Researcher: The target is a DUF3846 domain-containing protein from Eubacteriales, possibly just one domain of it.

Its sequence is: MRVLIIEPRKCPHVAEIDGSLKSMQEIVGGHIEAICPFADKVAIVCDEESKLKSDTEWNRLIPECNDVIKGTFFICGVDGAEFTDLSPELAEKYRNYFRYPPIRIDENGSIHVID

The starting antibody Fv is: VH: EVKLVESGGDLVKPGGSLKLSCAASGFNFATYDMSWVRQTPDKRLEWVATIYNILGEKYYPDSVKGRFTISRDNAKNTLYLQIDSLKSEDTAIYFCARKEHEGRLAYWGQGTSVTVSS VL: DIVMTQSPATLSVTPGDRVSLSCRASQTVGIVLHWYQQKSHESPRLLIKFASTLMSGIPSRFSGSGSGSDFTLSINSVEPEDVGVYYCQNFANLKITFGGGTKLEIK

Modelled complex:
């Protein structure tokens, strides 16, 4: 399954993953949650409990759902009740979307968007 | 406008069964996780079921596991709760709620009342 | 399992008072602590997400603080419309857990 992986402090990259629940949970580092904040038929797959984890880095702001994702997440396609391949066109779109702006966390844990 | 409307609450006897419904409108139901929360007569809130979007995984607390079944029909924008082997401690107002990222419950219905009495 | 303990059980105040409601988790939960208000004959309403972030449309007199295991909801000048029950809620280990509630009353 073709996906776009977004890691903290790194540029997004395309990867092939096996579509098993175990594989997806290993990539995000916990129990997966799928959120669909965009009009495209895609899902953000992330660790549902990442904010409980002190050793996980803040990653990206998602203005469309007024949320911030902590830790590694990925984007894949969605077809009703299934995760599907991310098309090359959508992979490039979201590579550019998540290239900027990264977020930074200050000494007090406050979240700031970097222009 | 997000709207959640529960129905199916009733007066039932111990050992009976009941099916609750929650009609959803104003949002893309299929892309959200959904939960049931009950409020007992002493005003305590107790989570009783969650069903996830996409893969449809279901979770319950130990207090109701094996007796309660959450389900959804995305074509009808409807959430269900099947309650079997009813006990007096199941007497409560049952709310459906839209579950947000990391377990926030931002939108609630008005609730439907279940009374278990002999 | 995580137990959420709220205190006091009931708080009777005069309008204009500054009040603080306590919520304690039996284990550390980071900032995964949410506050709800329930007025009489209404369903619960999400007030604060992630310990300190006010939901849209919530008056600025409400604030939340804390992290780890000890959390506080504050109202800097109570108004009569603030009467109700306040619940804290955690999500961990795939479970949603509520505190027992604090009832806020006007004298």
């Amino acid at each position: 399954m073709r996906v776009l992986i977004i890691e903290p402090r790194k540029c997004p990259h395309v990867a092939e993953i096996d579509g098993s629940l175990k594989s997806m949970q290993e990539i995000v580092g916990g129990h997966i949650e799928a959120i669909c904040p965009f009009a495209d038929k895609v899902a953000i797959v992330c660790d549902e409990e990442s904010k409980l984890k002190s050793d996980t880095e803040w990653n990206r702001l998602i203005p469309e759902c007024n949320d911030v994702i902590k830790g590694t997440f990925f984007i894949c396609g969605v077809d009703g009740a299934e995760f599907t391949d991310l098309s090359p066109e959508l992979a490039e779109k979201y590579r550019n979307y998540f290239r900027y702006p990264p977020i930074r966390i200050d000494e007090n844990g406050s979240i700031h968007v970097i222009d | 406008e997000v709207k959640l409307v529960e129905s199916g609450g009733d007066l039932v006897k111990p050992g009976g069964s009941l099916k609750l419904s929650c009609a959803a409108s104003g949002f893309n139901f299929a892309t959200y996780d959904m939960s049931w929360v009950r409020q007992t007569p002493d005003k305590r809130l107790e989570w009783v079921a969650t069903i996830y979007n996409i893969l449809g995984e279901k979770y319950y607390p130990d207090s109701v596991k094996g007796r309660f079944t959450i389900s959804r029909d995305n074509a009808k924008n409807t959430l269900y709760l099947q309650i079997d082997s009813l006990k007096s401690e199941d007497t409560a107002i049952y709310f459906c709620a839209r579950k947000e990222h990391e377990g926030r419950l931002a939108y609630w219905g008005q609730g439907t009342s279940v009374t278990v009495s002999s | 399992d995580i137990v959420m303990t709220q205190s006091p059980a009931t708080l009777s105040v005069t309008p204009g008072d500054r009040v603080s409601l306590s919520c304690r988790a039996s284990q550390t939960v980071g900032i995964v602590l949410h506050w709800y208000q329930q007025k009489s004959h209404e369903s619960p309403r999400l007030l604060i997400k992630f310990a300190s972030t006010l939901m849209s449309g919530i008056p600025s007199r409400f604030s939340g603080s804390g992290s780890g295991s000890d959390f506080t909801l504050s109202i800097n000048s109570v108004e009569p419309e603030d009467v109700g029950v306040y619940y804290c809620q955690n999500f961990a280990n795939l479970k949603i857990t509520f505190g027992g509630g604090t009832k806020l009353e006007i004298k």

What is the site like?

Modeller: It spans strands, helices and loops, mixing acidic E33, E48, E49 and D67 with basic K51 and nonpolar residues such as L52 and F83. Numbering is sequential along each chain. I label antibody residues heavy or light; all others are the target's. Every structure and outcome here is a model's prediction, not an experimental finding.

Researcher: With the starting antibody as the reference, what do light V29Y in CDR-L1 and light N93Q in CDR-L3 do?

Modeller: They are predicted to impair binding severely. In the reference, light V29 only grazes L52, and the light N93 backbone hydrogen-bonds to E49. Both replacements are larger, but the candidate cannot be placed reliably, so the cause is unclear.

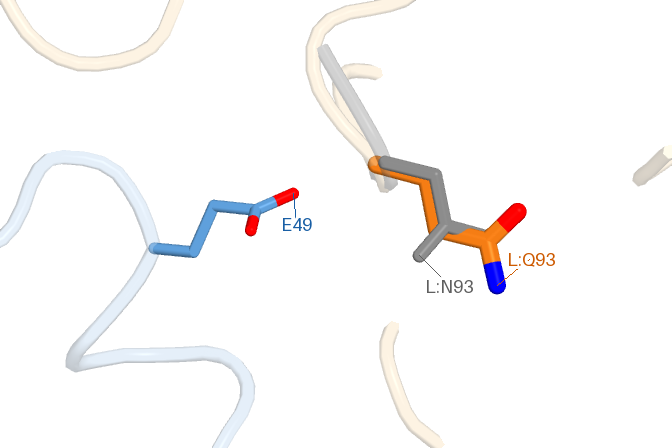
Light N93Q near target E49, with the old side chain gray, the new one orange and the target blue. The close-ups each come from a single predicted structure, whose polar contacts are dashed; the text follows the consensus of the predictions, so the two can differ.

Researcher: What about heavy H101K in CDR-H3 with light F50Q in CDR-L2?

Modeller: Expect a much weaker binder. Heavy H101 hydrogen-bonds to E33; lysine loses that bond and lies against E33, I35 and C46, near positively charged K51. Light Q50 bonds to D67 but gives up aromatic packing on K51. Repulsion and lost packing may both contribute.

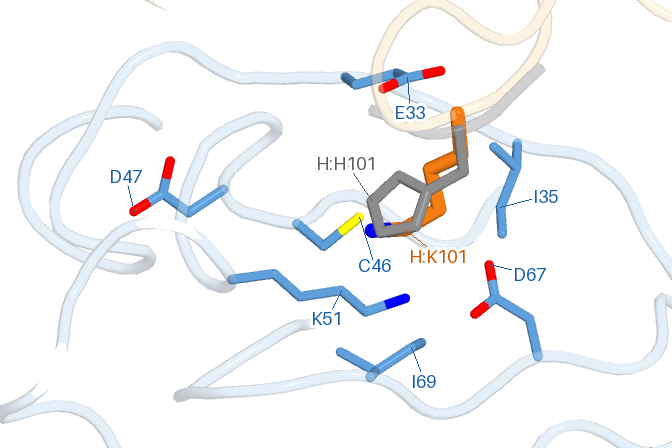
Heavy H101K among target E33, I35, C46 and K51.

Researcher: And light G30Y in CDR-L1 with light N93L?

Modeller: The predicted effect is strongly negative. Light G30, which skims K51, becomes a bulky ring, while light N93 beside E49 turns nonpolar. Without a dependable pose, contacts cannot explain the loss.

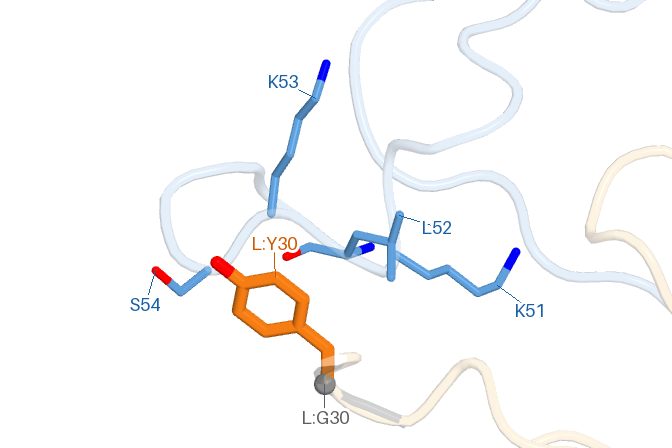
Light G30Y laid onto the reference pose, near target K51, L52 and S54.

Researcher: Suppose CDR-H3 takes both heavy H101Y and heavy E102I.

Modeller: By the model, that candidate is far less likely to bind. It replaces the histidine bonded to E33 and the glutamate salt-bridged to K51 with more hydrophobic residues. Where these would settle is uncertain, and neither can be blamed alone.

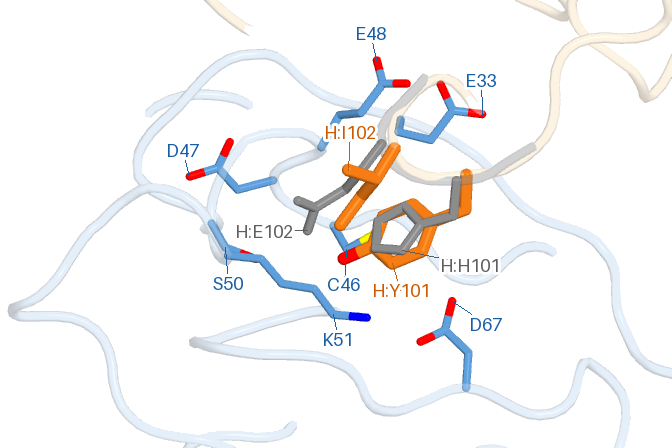
Heavy H101Y and heavy E102I near target E33, E48, K51 and D67.

Researcher: How does heavy I54V in CDR-H2 fare alongside light F50Y and the framework mutation light K49F?

Modeller: The combination is predicted to impair binding. Heavy V54 keeps E82 and F83 and adds A34 and A81, while light Y50 gains a hydrogen bond to D67. However, light F49 cannot make lysine's bond to the N66 backbone, and heavy E102 loses its backbone bond to E33. Those losses may outweigh the gains.

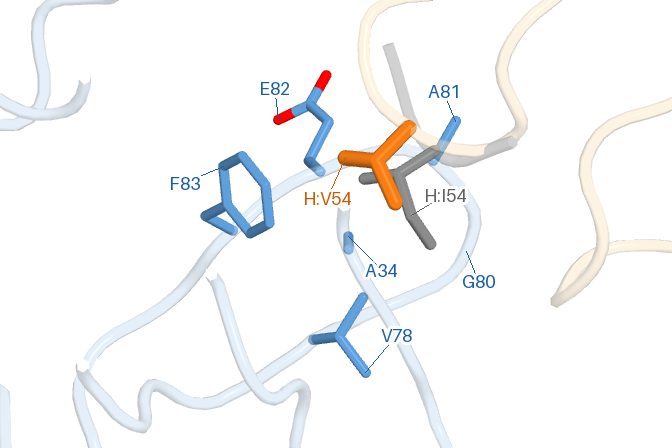
Heavy I54V beside target A34, A81, E82 and F83.

Researcher: What if heavy E102I is paired with light F50Y?

Modeller: This pair is predicted to improve binding, and the candidate becomes the reference. Heavy I102 gives up the K51 salt bridge but keeps its backbone bond to E33. Light Y50 still rests on K51 while its added hydroxyl reaches D67, and heavy H101 gains a bond to K51. Removing an acid from such acidic surroundings plausibly helps, though neither mutation is isolated here.

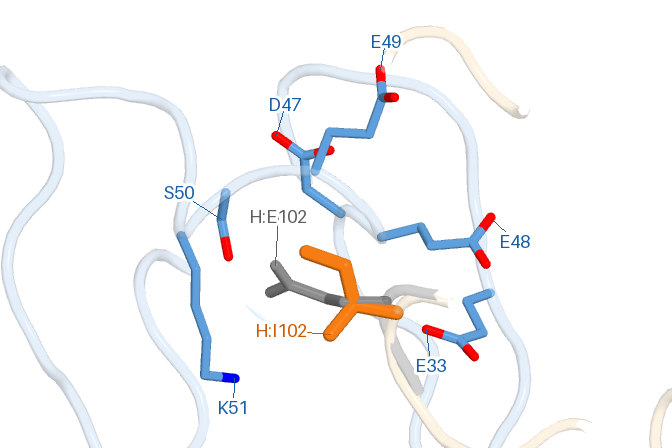
Heavy E102I near target E33, E48 and K51.

Researcher: Consider heavy T31R and heavy D33T in CDR-H1, with heavy Y52R in CDR-H2.

Modeller: The predicted effect is positive, so all three join the reference. Heavy D33 sat near E33 and E48, and neutral threonine removes that like-charge pairing. Heavy R52 replaces tyrosine's hydrogen bond to E48 with a salt bridge, also bonding to H31 and the I32 backbone. Heavy R31 touches C36, as threonine did. Together they probably match the acidic patch better.

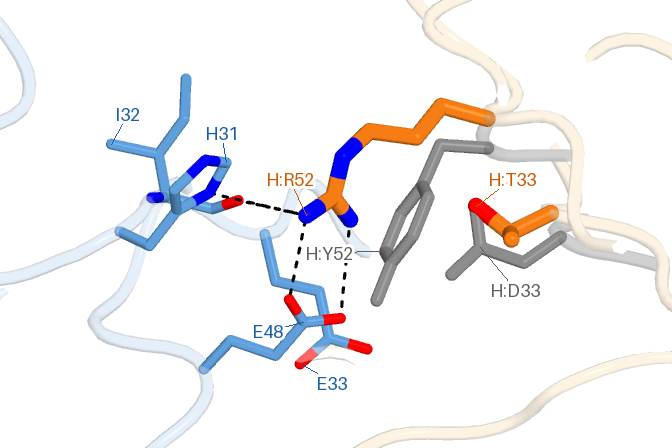
Heavy Y52R and heavy D33T facing target H31, I32, E33 and E48.

Researcher: What happens with heavy E57D in CDR-H2 and heavy I102L?

Modeller: A far weaker binder is expected. Heavy E57 makes only glancing contact with L21 and H31, whereas heavy I102 now nestles against E48 and K51. Side-chain branching might matter there, but no trustworthy pose emerges to support that idea.

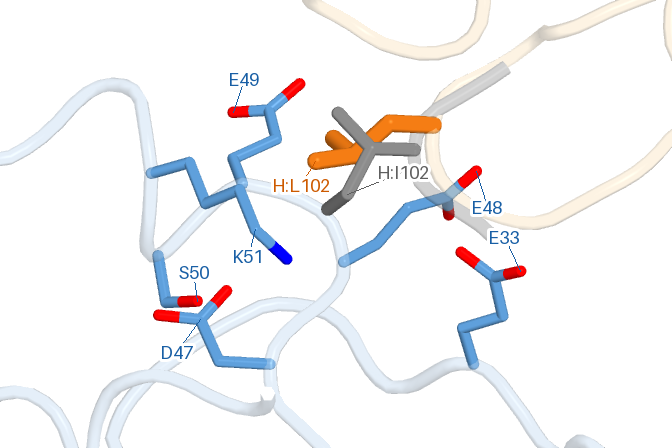
Heavy I102L beside target E33, E48 and K51.

Researcher: And light Y50F with light F91Y in CDR-L3?

Modeller: The model makes this candidate less likely to bind. Without its hydroxyl, light F50 loses the hydrogen bonds to K51 and D67. Light Y91 adds a bond to E48, but heavy K99 loses its salt bridge to that same acid, apparently a poor exchange overall.

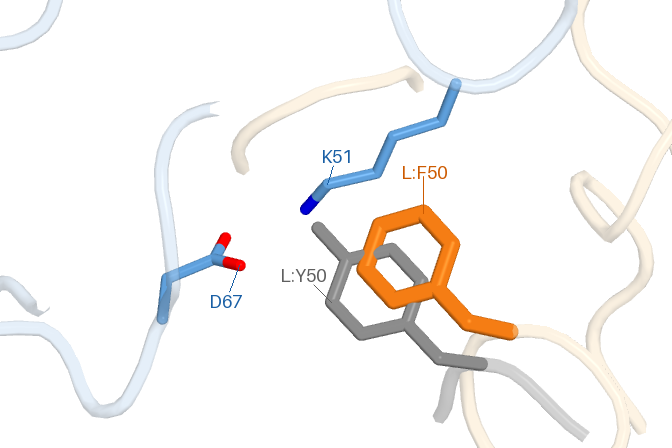
Light Y50F next to target K51 and D67.

Researcher: What comes of heavy R31T, heavy R52Y and light N93D together?

Modeller: Their predicted effect is negative. Heavy T31 still touches C36, but heavy Y52 offers E48 a hydrogen bond in place of a salt bridge. Light D93 keeps the backbone bond to E49 while bringing a negative charge close to it. The shift in charge probably suits this surface poorly.

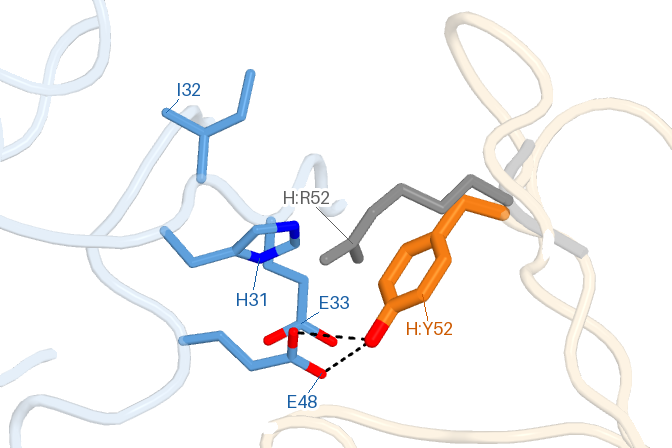
Heavy R52Y near target H31, I32 and E48.

Researcher: How about heavy L55D in CDR-H2 with light S52Q in CDR-L2?

Modeller: Binding is predicted to be greatly impaired. Heavy L55 leans on F83 and bonds backbone to backbone with A81; aspartate loses both, and the heavy R52 salt bridge to E48 also goes. Light Q52 retains serine's bond to the N108 backbone, so putting a charge at a hydrophobic contact is the likelier cause.

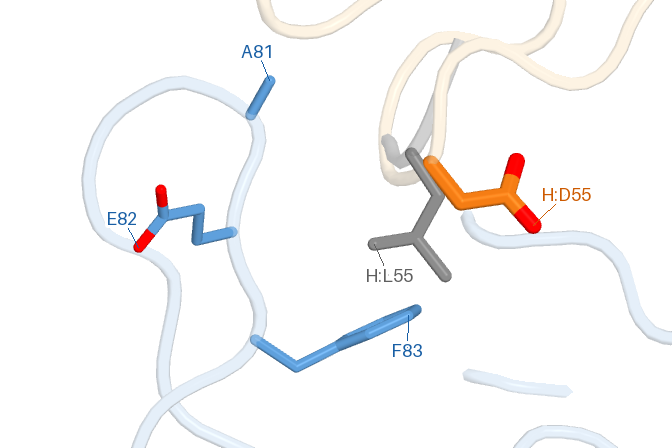
Heavy L55D beside target A81, E82 and F83.

Researcher: What does heavy R31T do when combined with light Y50T?

Modeller: That is expected to be a much weaker binder. Heavy T31 preserves the C36 contact, but light T50 scarcely reaches K51, losing tyrosine's packing and hydrogen bonds with K51 and D67. Threonine seems too short for this spot.

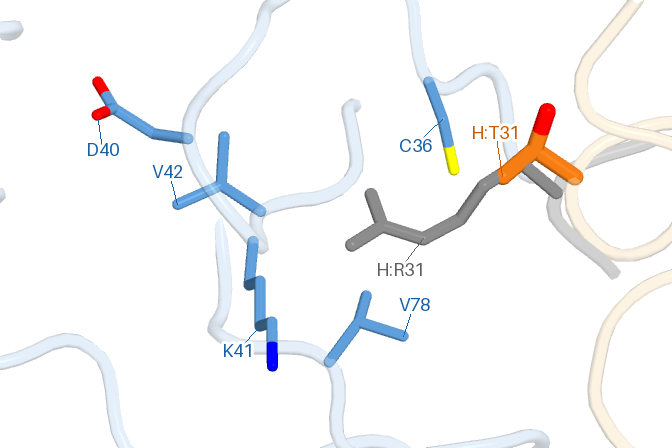
Heavy R31T near target C36, V42 and V78.

Researcher: Take light G30K, light Y50H and light S52R.

Modeller: Predicted binding is about unchanged, and the reference stays. Light H50 keeps packing and hydrogen bonding with K51 but loses D67. Light K30, unlike glycine, reaches L52 and bonds to S54, while light R52 swaps a hydrogen bond for packing at N108. Gains and losses may cancel.

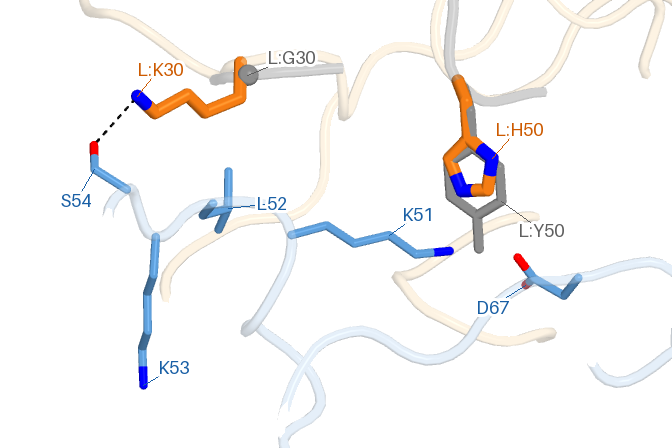
Light Y50H and light G30K near target K51, L52, S54 and D67.

Researcher: What about heavy H101Y with light F91L?

Modeller: A stronger binder is expected, and both mutations enter the reference. Heavy Y101 gives up histidine's bond to E33 and contact with I69, instead laying its larger ring against I35 and C46 while keeping D67. Light L91 touches E48, as phenylalanine did. The new nonpolar packing may help, though credit cannot be divided. Heavy Y101 and heavy I102 fared badly together in the starting antibody, so their value appears to depend on the surrounding residues.

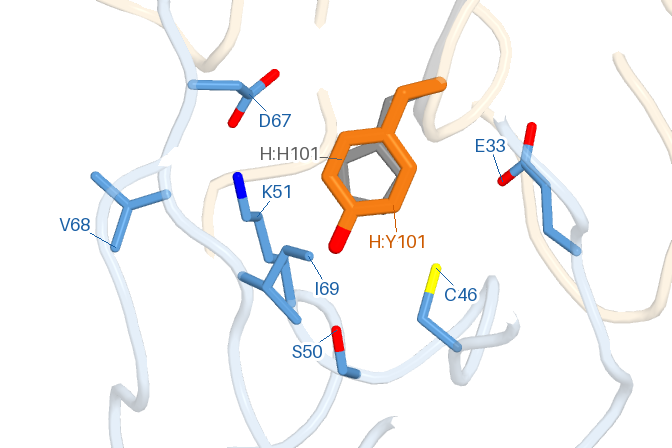
Heavy H101Y among target E33, C46, D67 and I69.

Researcher: And heavy R104G in CDR-H3 with light Y50S?

Modeller: These are predicted to impair binding. Glycine removes the salt bridge from heavy R104 to D67, and little light S50 loses tyrosine's hold on both K51 and D67. Heavy R31 finds new backbone partners in F38 and A39, seemingly without compensating.

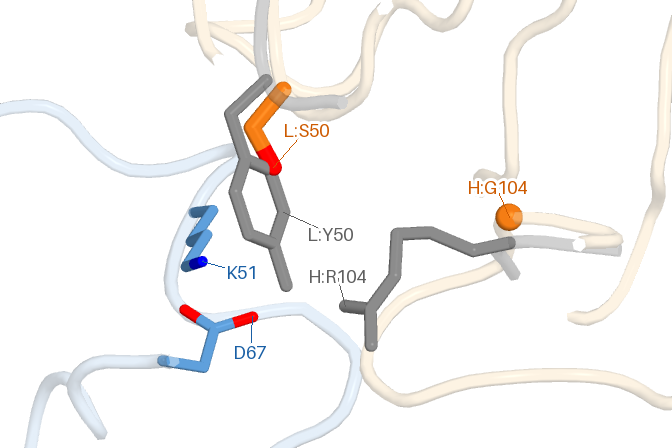
Light Y50S and heavy R104G near target K51 and D67.

Researcher: How do heavy R31L and heavy L55I compare with the reference?

Modeller: They make binding less likely, by the model. Heavy L31 keeps C36 but cannot supply arginine's hydrogen bond to the G80 backbone. Heavy I55 contacts I32 and F83 yet loses the backbone bond with A81. Packing alone appears not to replace those bonds to the target's loop.

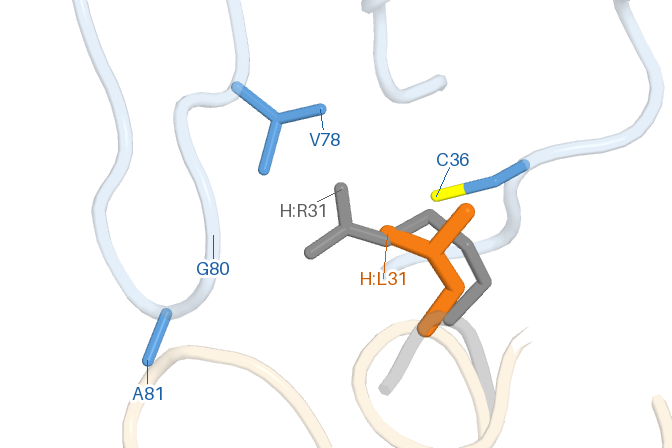
Heavy R31L beside target C36, G80 and A81.

Researcher: What follows from heavy I54L with light L91D?

Modeller: The predicted effect is large and negative. In the reference, heavy I54 fits against V78, A81, E82 and F83, and light L91 against E48. Aspartate could repel E48, and leucine might fit differently, but with no reliable placement both ideas are conjecture.

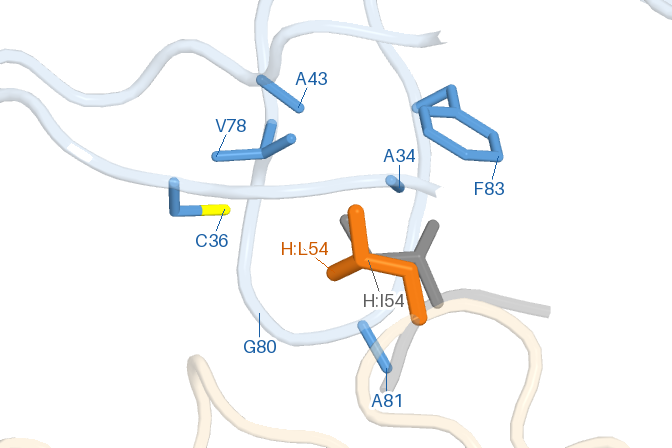
Heavy I54L near target V78, A81 and F83.

Researcher: And light Y50I with light A92V in CDR-L3?

Modeller: This candidate is expected to be a weaker binder. Light I50 still lies against K51 but loses D67, and its side chain cannot hydrogen-bond. Light V92 touches L52 just as alanine does, which points toward the missing tyrosine as the cause.

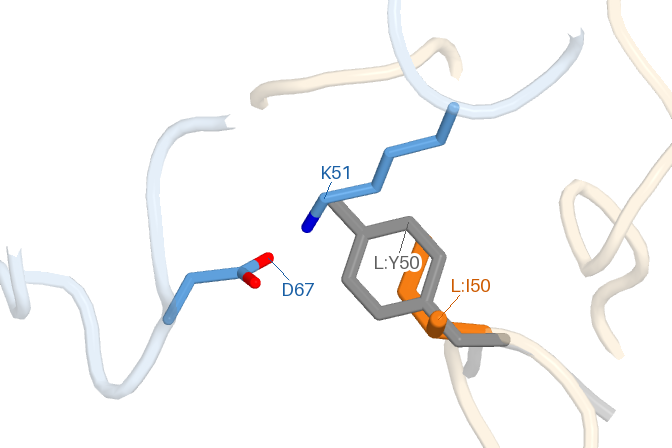
Light Y50I next to target K51 and D67.

Researcher: Which design comes out best overall?

Modeller: The one carrying heavy T31R, D33T, Y52R, H101Y and E102I, plus light F50Y and F91L. It is expected to be a far stronger binder than the starting antibody, and its interface is confidently modelled.

Its sequence is: VH: EVKLVESGGDLVKPGGSLKLSCAASGFNFARYTMSWVRQTPDKRLEWVATIRNILGEKYYPDSVKGRFTISRDNAKNTLYLQIDSLKSEDTAIYFCARKEYIGRLAYWGQGTSVTVSS VL: DIVMTQSPATLSVTPGDRVSLSCRASQTVGIVLHWYQQKSHESPRLLIKYASTLMSGIPSRFSGSGSGSDFTLSINSVEPEDVGVYYCQNLANLKITFGGGTKLEIK

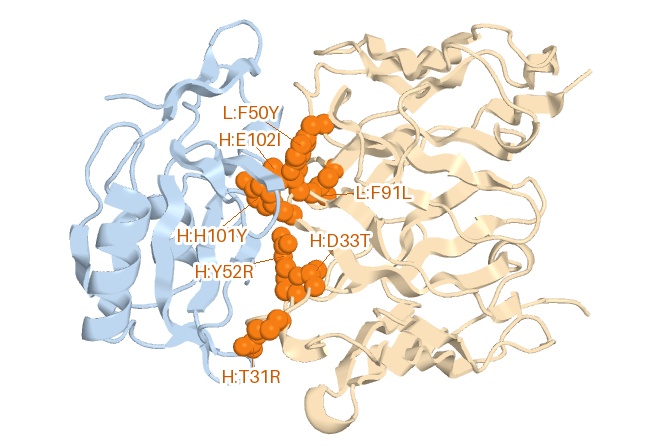
The whole final complex, with the target pale blue, the antibody pale orange and the mutated side chains as orange spheres.

Researcher: So what does this target want from a binder?

Modeller: The predictions favor positive charge facing its acids: heavy R52 at E48, heavy K99 at E33 and E48, and heavy R104 at D67, with neutral residues at heavy 33 and heavy 102. They also favor hydrophobic heavy I54 and heavy L55 around F83, heavy Y101 against I35 and C46, and heavy R31 reaching the G80 backbone. At light 50, they prefer a ring that can hydrogen-bond: tyrosine engages both K51 and D67, while histidine is tolerated alongside other mutations.

They argue against acids at heavy 55, light 91 and light 93, lysine at heavy 101, and small or purely nonpolar residues at light 50. Even swaps between leucine and isoleucine at heavy 54, 55 and 102 appear in candidates predicted to bind more weakly. Because every candidate combines mutations, these preferences are inferences that may depend on neighbouring residues.